# Side-chain swaps in a nanobody against a Clostridium ATP-cone protein

The target was an ATP-cone domain-containing protein from Clostridium.

Target sequence: MVVSKKTGKKEEFDISKVRRSIANAGSDCNIMLTESDLLNVCRMIENTMKAMEKEETSSYEIFGLVVFKLRELNYTEVVHSYIRGALGITK

Starting nanobody, numbered sequentially along the chain: QLQLVESGGGLVQAGGSLRLSCTASGSTQLMGWFRQGPGKEREFVAVIIVDTGFTYYVDSVKGRFTISRDNAKNTLYLQMNSLKSEDTAVYYCAAGSGDEGDAKYWGKGTRVTVSS

Here is the predicted structure of the unmutated complex.
Amino acid sequence: MVVSKKTGKKEEFDISKVRRSIANAGSDCNIMLTESDLLNVCRMIENTMKAMEKEETSSYEIFGLVVFKLRELNYTEVVHSYIRGALGITK
Amino acid sequence: QLQLVESGGGLVQAGGSLRLSCTASGSTQLMGWFRQGPGKEREFVAVIIVDTGFTYYVDSVKGRFTISRDNAKNTLYLQMNSLKSEDTAVYYCAAGSGDEGDAKYWGKGTRVTVSS
């Protein structure tokens, strides 16, 4: 699956970038997600993307998916930290 | 440089409504509102992705606040209804830009005071 970057460039979808972003959001709000938690969240995101049956997506669509999946798992503070990071707001 | 200017804050009675505006000097896809109440840390309120229409709200404002964007005016709005005293805060507009490490953009804030 190809991802359209915010600059309009395209690259291959890389779930490890998503995993790092989630882990960083957790660290930034002092919530240490275990490797098992991270793998579970990333698996859910990948499965959702496969179920969409699209050849292309955008970094903004991935952002929305990450927010919804973390919220579904009740990682509310991690969600807010993830959004803060994307908007460049520090505590 | 993207500049953000908030307006529309003021004093309002509980149960009332207020609309905040944030005028951007340029275009961006990811925008949001944050707020900082007395003695509290800055907290997330709402976010919008302009292109897709994606929105997300903190639970405490869901159903009462609506984030929207007028693309022609480069203006972000926060419609605040059924205001409560706990909504009293300085409200900040924020915008993300381009790739990682890009400049962070936020305004100076606009004060909202909800009296009982």
């Amino acid at each position: 699956m190809v991802v359209s970057k915010k600059t309009g460039k395209k690259e291959e979808f890389d779930i490890s970038k998503v995993r790092r972003s989630i882990a960083n959001a957790g660290s930034d709000c002092n919530i240490m997600l275990t490797e098992s938690d991270l793998l579970n969240v990333c698996r859910m995101i990948e499965n959702t993307m496969k179920a969409m049956e699209k050849e292309e997506t955008s970094s903004y669509e991935i952002f929305g998916l990450v927010v919804f999946k973390l919220r579904e798992l009740n990682y509310t503070e991690v969600v807010h930290s993830y959004i803060r990071g994307a908007l460049g707001i520090t505590k | 440089q993207l500049q953000l200017v908030e307006s529309g804050g003021g004093l309002v009675q509980a149960g009332g409504s207020l609309r905040l505006s944030c005028t951007a000097s340029g275009s961006t896809q990811l925008m949001g509102w944050f707020r900082q109440g007395p003695g509290k840390e800055r907290e997330f309120v709402a976010v919008i992705i302009v292109d897709t229409g994606f929105t997300y709200y903190v639970d405490s404002v869901k159903g009462r606040f609506t984030i929207s964007r007028d693309n022609a005016k480069n203006t972000l709005y926060l419609q605040m209804n059924s205001l409560k005293s706990e909504d009293t805060a300085v409200y900040y507009c924020a915008a993300g830009s381009g790739d990682e490490g890009d400049a962070k953009y936020w305004g100076k804030g606009t004060r909202v005071t909800v009296s009982s």

All structures and binding effects described here were computed, and would need confirming by experiment.

## Step 1: Q to E at position 29

The predicted verdict on swapping Q to E at position 29 was neutral for binding. Both side chains lay against the target's Y60. They are nearly the same shape, and the added charge seemed to matter little. The starting nanobody remained the template, meaning the best design so far and the basis for the next swap.

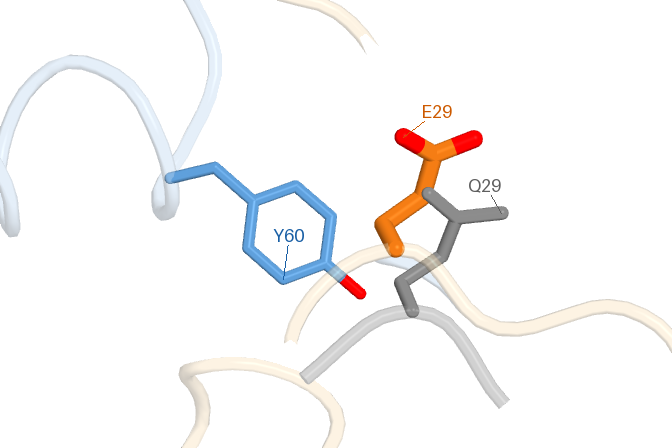
Q to E at position 29 beside target Y60, with the old side chain gray, the new one orange and the target's residues blue. The close-ups each come from a single predicted structure, whose polar contacts are dashed; the text follows the consensus of the predictions, so the two can differ.

## Step 2: K to H at position 104

The variant with K to H at position 104 was predicted to bind about as tightly as the template. Lysine had rested on target G88, whereas the shorter histidine found no lasting partner. That contact was probably worth little, and the template kept its lysine.

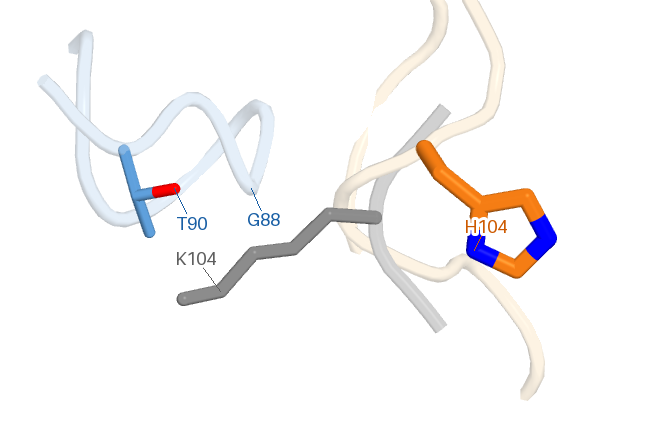
K to H at position 104, with target G88 and T90.

## Step 3: L to M at position 30, I to N at position 49, K to L at position 104

With L to M at position 30, I to N at position 49 and K to L at position 104, the target was expected to be held more weakly. In the template, L30 touched target Y60, F63, A86 and L87, I49 shared Y60 and F63, and K104 met G88. The variant could not be placed reliably. A polar asparagine against two aromatic rings is a plausible cost, but the swaps were not separated, and all were dropped.

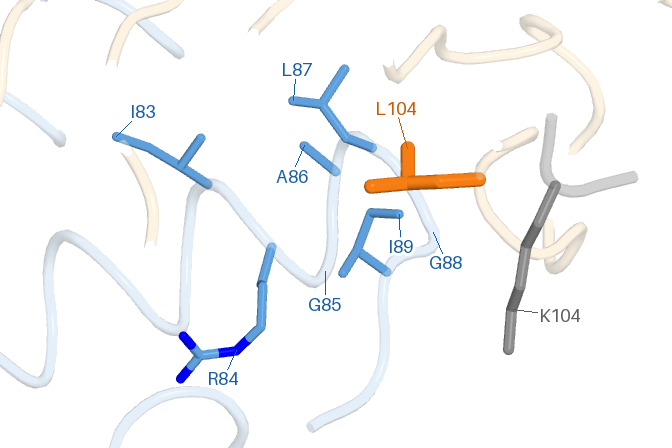
K to L at position 104, with the variant laid onto the earlier pose beside target residues I83 through I89.

## Step 4: Q to E at position 29, D to E at position 99

Pairing Q to E at position 29 with D to E at position 99 was computed to be neutral for binding. E29 stayed on target Y60. Where D99 had only leaned on target K5, the longer glutamate formed a salt bridge with it and also reached S59. Exposed ion pairs often barely repay the water they displace, which may explain the lack of gain. Neither swap was kept.

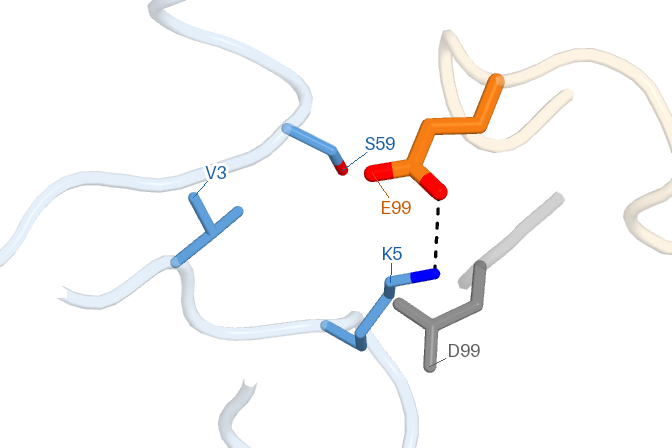
D to E at position 99 near target V3, K5 and S59, with the old binder laid onto the new pose.

## Step 5: A to M at position 94

The variant with A to M at position 94 was predicted to bind less tightly than the template. Alanine had only grazed target L87, and no dependable pose emerged with methionine. A much longer side chain may not have fitted at the base of the nanobody's third binding loop, so alanine stayed.

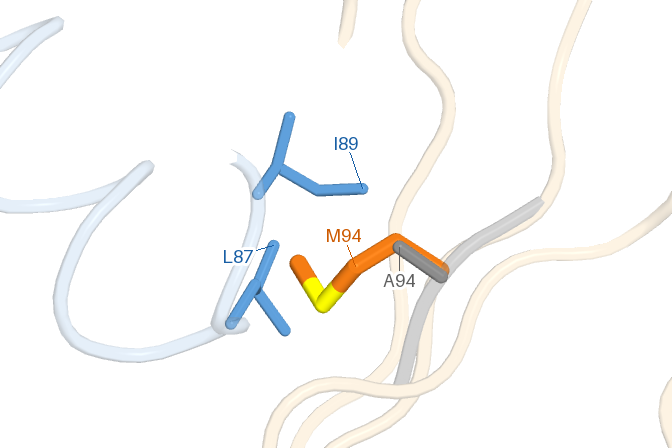
A to M at position 94 near target L87 and I89, with the variant laid onto the earlier pose.

## Step 6: D to S at position 99

Had D to S at position 99 been adopted, the modelled grip on the target would have been about the same. Aspartate had lain against target K5, while serine just brushed K5, S59 and A86. In this template the aspartate made no salt bridge, so there was presumably little to lose by removing its charge.

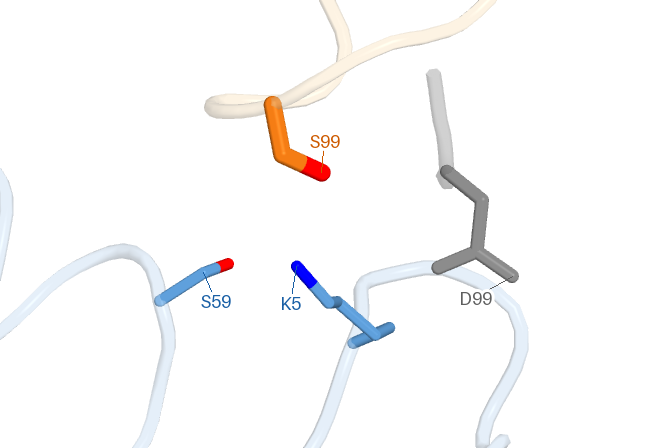
D to S at position 99 near target K5 and S59, with the old binder laid onto the new pose.

## Step 7: Q to I at position 29, A to Y at position 95

The predicted effect of Q to I at position 29 with A to Y at position 95 was neutral. Isoleucine sat on target Y60 as glutamine had, suggesting that this contact did not need a polar group. Tyrosine, for all its bulk, skimmed target L87 just as alanine did. The template was unchanged.

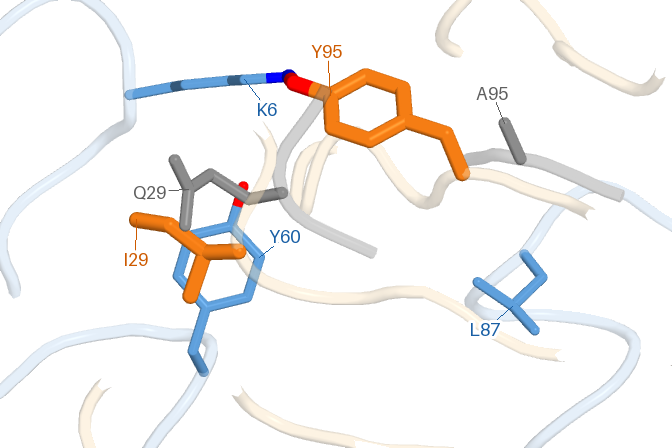
Q to I at position 29 and A to Y at position 95, with target K6, Y60 and L87.

## Step 8: K to Q at position 104

The variant with K to Q at position 104 was computed to bind about as tightly as the template. Glutamine kept the contact with target G88 and added L87, but was not carried forward. As with histidine, the result suggested that the positive charge here counted for little.

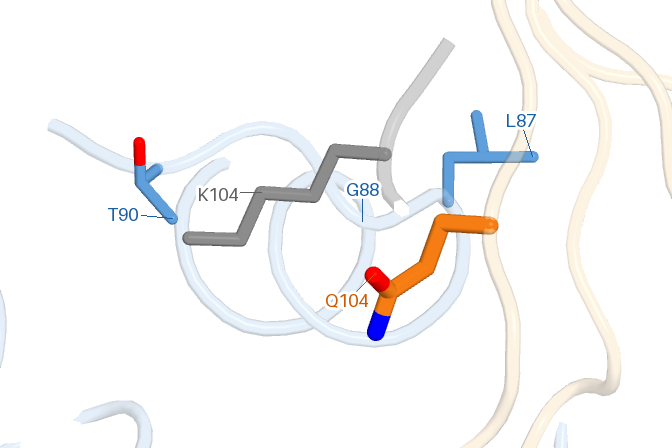
K to Q at position 104, with target L87, G88 and T90.

## Step 9: I to V at position 49, D to E at position 99

With I to V at position 49 and D to E at position 99, the target was predicted to be held more tightly. Valine, one carbon smaller, preserved the hydrophobic contact with target Y60 and F63. E99 still lay on target K5 and now hydrogen-bonded to the backbone of K6, perhaps thanks to its longer reach. Glutamate had brought no gain in step 4, however, and valine was not tried alone, so neither could be given the credit. Both entered the template.

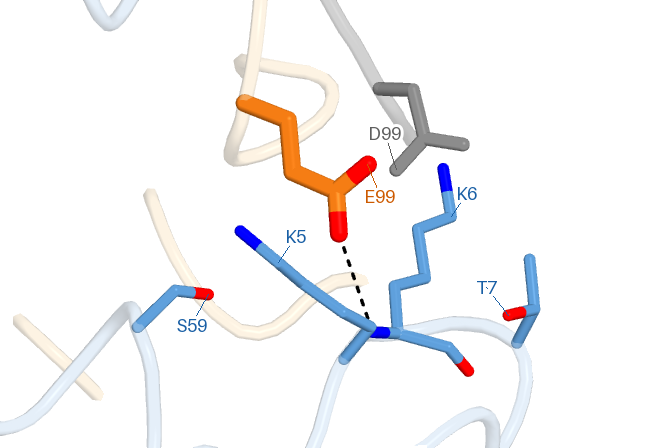
D to E at position 99, with target K5, K6, T7 and S59.

## Step 10: V to K at position 49, Y to W at position 56, G to N at position 96

Together, V to K at position 49, Y to W at position 56 and G to N at position 96 were predicted to be strongly destabilizing for binding. V49 had faced target Y60 and F63, Y56 had nestled among V67, R71, V79 and I83, and G96 had lightly touched A86 and L87. The variant's pose was too uncertain to read. Any of the swaps could have hurt, by burying a charge, crowding a fitted site or restricting the loop's backbone, respectively. None was kept.

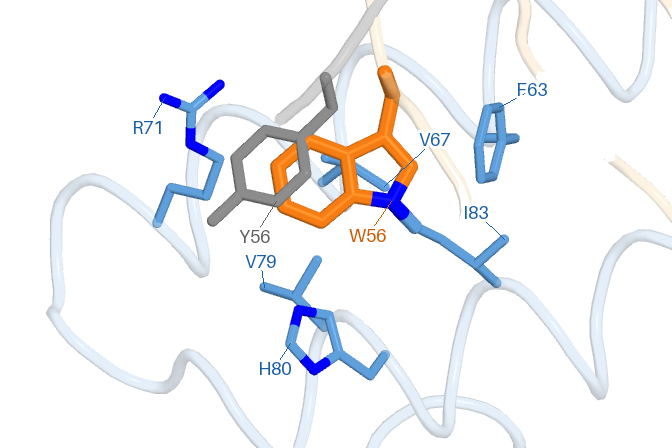
Y to W at position 56, with target F63, V67, R71, V79, H80 and I83.

## Step 11: F to I at position 54

The variant with F to I at position 54 was predicted to bind far less tightly than the template. The phenyl ring had covered target G64 and V67, but isoleucine held no steady contact. A glycine leaves a shallow patch on a helix, which a flat ring probably reaches better than a short, branched side chain.

Elsewhere, binder E99 traded its hydrogen bond to the target's K6 backbone for a salt bridge with K5, and binder E100 gained a hydrogen bond to target N24. These evidently did not compensate, and F54 stayed.

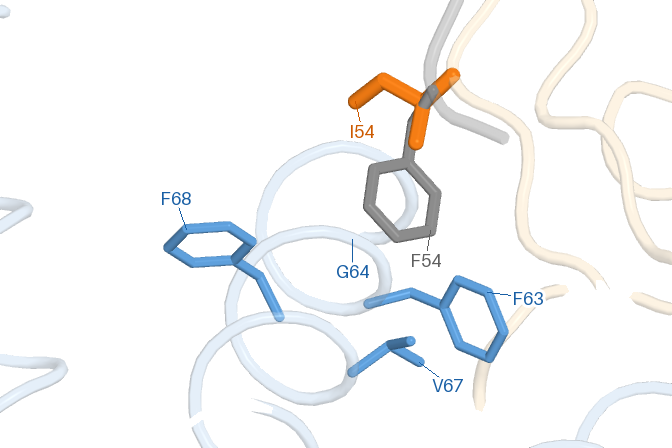
F to I at position 54, with target F63, G64, V67 and F68.

## Step 12: Q to E at position 29, E to D at position 99, G to D at position 101

Adopting Q to E at position 29, E to D at position 99 and G to D at position 101 was expected to tighten the hold on the target. E29 touched target K6 as well as Y60. D99 gave up the hydrogen bond to the K6 backbone but formed salt bridges with target K5 and K17, despite lying near the like-charged E11. D101 also paired with K17, where glycine had had no stable partner.

Around target Y60, binder D51 gained packing and a hydrogen bond, and binder S97 made a backbone-to-backbone hydrogen bond. Binder L30 let go of Y60 and A86. A more acidic loop meeting the target's lysines is a reasonable explanation for the gain, though no swap was isolated. All three went into the template.

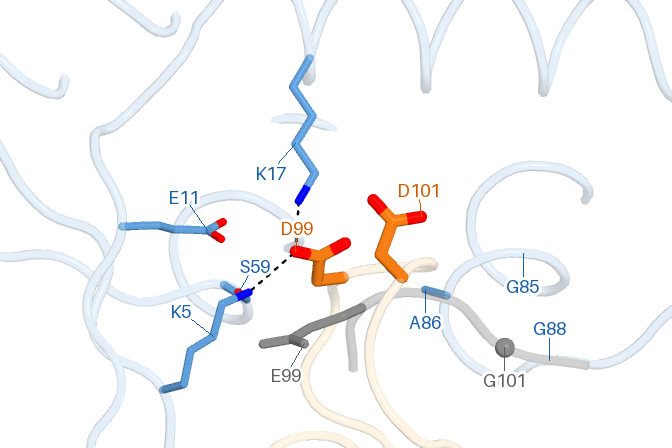
E to D at position 99 and G to D at position 101, with target residues including K5, E11, K17 and S59.

## Step 13: S to V at position 97

The computed verdict on S to V at position 97 was destabilizing for binding. Serine's backbone hydrogen bond to target Y60 gave way to a glancing touch. Binder D51 also lost Y60, and binder V47 lost target F63, although L30 regained Y60 and A86 and the backbone of binder G98 bonded to Y60. Since the lost bond at position 97 belonged to the main chain, the branched valine may have acted by reshaping the loop. Serine was retained.

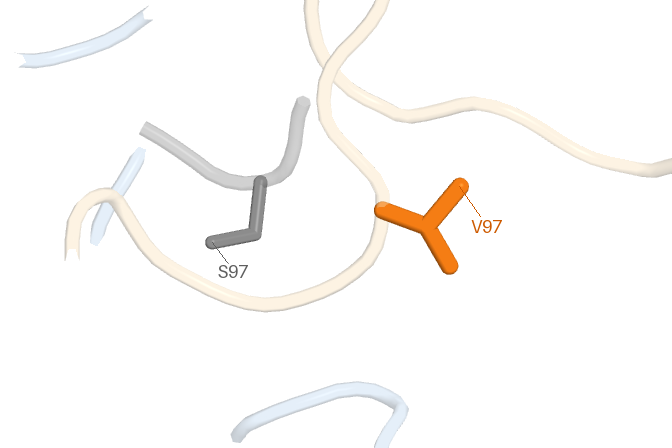
S to V at position 97, with the old binder laid onto the new pose and no target residue near enough to draw.

## Step 14: L to D at position 30, S to P at position 97

The variant with L to D at position 30 and S to P at position 97 was predicted to bind far less tightly than the template. L30 had lain against target F63 and L87, and S97 had bonded to the Y60 backbone. No trustworthy pose was found for the variant. Aspartate would put a charge on a greasy surface, while proline stiffens the backbone and removes its amide hydrogen. Either could have been responsible, and both were discarded.

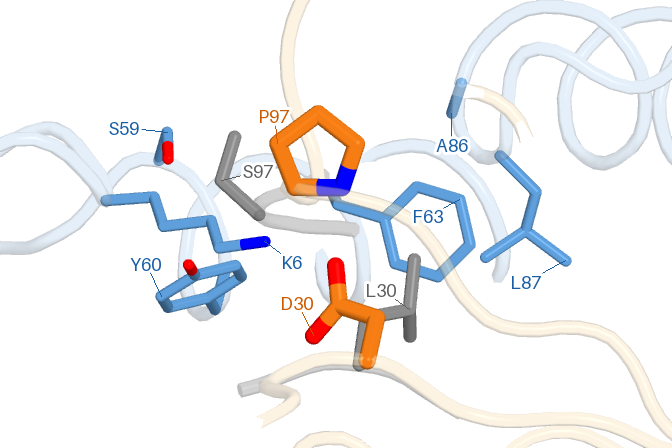
L to D at position 30 and S to P at position 97, with target K6, S59, Y60, F63, A86 and L87.

## Step 15: D to G at position 99

Had D to G at position 99 been adopted, the predicted hold on the target would have weakened. The salt bridges to target K5 and K17 disappeared, leaving faint contact with K5, S59 and Y60. Binder D51 and S97 lost their bonds to Y60, while L30 returned to Y60 and A86. Unlike in step 6, the aspartate now had salt bridges to lose, which may explain the different result. Glycine may also have loosened the loop.

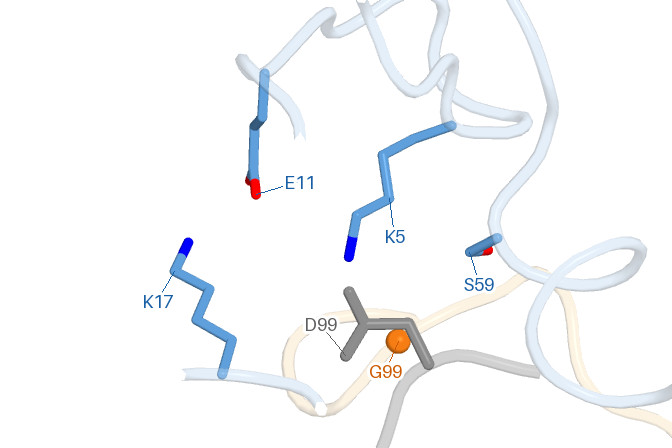
D to G at position 99, with target K5, E11, K17 and S59.

## Step 16: D to W at position 102

Swapping D to W at position 102 was modelled as strongly destabilizing for binding. Aspartate had formed a salt bridge with target K5, whereas tryptophan spread over S59, Y60, F63 and A86. Again binder D51 and S97 lost their bonds to Y60, and L30 regained Y60 and A86. The new hydrophobic contact apparently could not make up for the lost charge and the rearrangement, so D102 stayed.

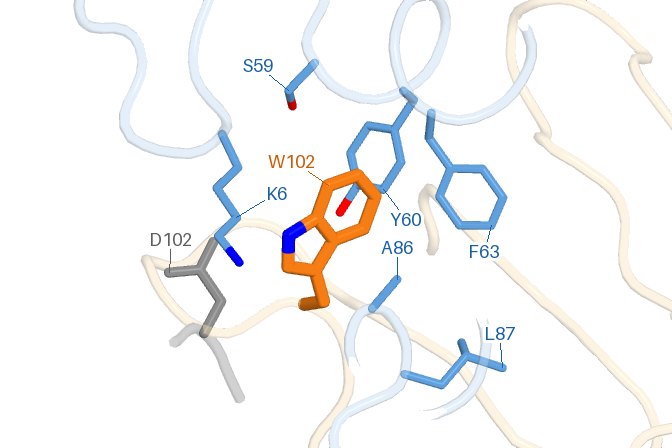
D to W at position 102 near target K6, S59, Y60, F63, A86 and L87, with the old binder laid onto the new pose.

## Step 17: F to W at position 54

The variant with F to W at position 54 was predicted to bind more tightly than the template. Tryptophan kept the contact with target V67 but not G64, so its own contacts did not explain the gain. Elsewhere, binder E29 hydrogen-bonded to the target's K6 backbone, D51 formed a salt bridge with K6, and T52 settled on target Y60. The hydrogen bonds from D51 and S97 to Y60 were lost, so they were apparently dispensable. The larger ring may have shifted how the nanobody sat, and it was kept.

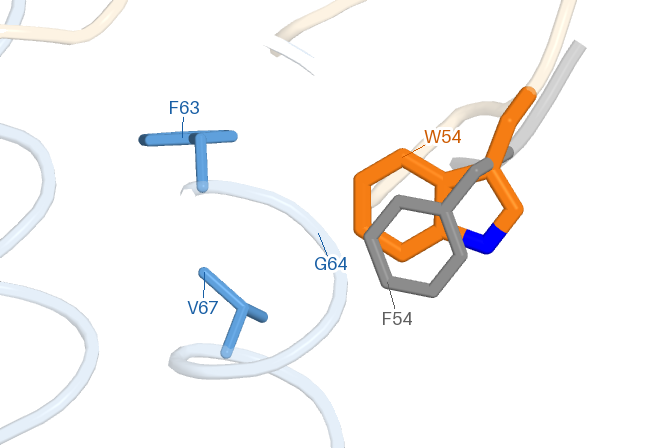
F to W at position 54, with target F63, G64 and V67.

## The best design and what the target wants

The step 17 design was the best overall, and was predicted to bind far better than the start, with moderate confidence in its interface. It carried Q to E at position 29, I to V at position 49, F to W at position 54 and G to D at position 101. Position 99 had returned to aspartate.

Final sequence: QLQLVESGGGLVQAGGSLRLSCTASGSTELMGWFRQGPGKEREFVAVIVVDTGWTYYVDSVKGRFTISRDNAKNTLYLQMNSLKSEDTAVYYCAAGSGDEDDAKYWGKGTRVTVSS

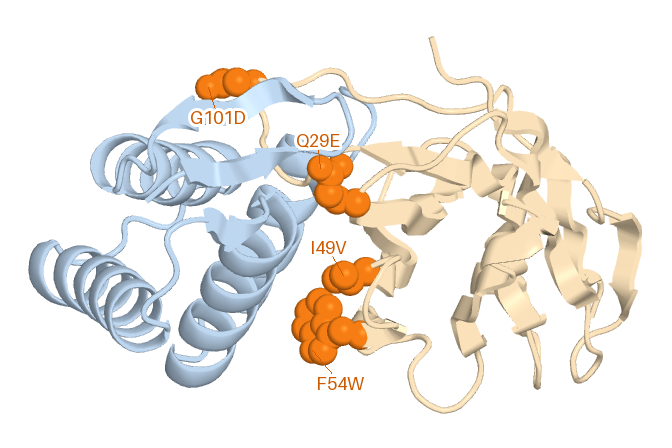
The whole final complex, with the target pale blue, the binder pale orange and the side chains that differ from the start as orange spheres.

The predictions favored hydrophobic side chains against the target's helices: binder L30 on F63 and L87, V49 on Y60, Y56 among V67, R71, V79 and I83, and an aromatic ring at position 54, preferably tryptophan, on V67. Binder F34, F44, V47 and V58, which were never varied, covered the target's surface from H80 to G88.

They also favored acidic side chains facing the target's lysines, with binder D99, D101 and D102 engaging the cluster of K5, K9 and K17, and D51 pairing with K6. Small residues were preferred at binder positions 94 and 97, while positions 29 and 104 appeared tolerant.

The swaps to avoid, by these predictions, were those that removed the ring at position 54, replaced a salt-bridged aspartate, or added bulk at position 94 or 97. Polar or charged residues at positions 30 and 49 also looked unfavorable, though they were tried only alongside other swaps.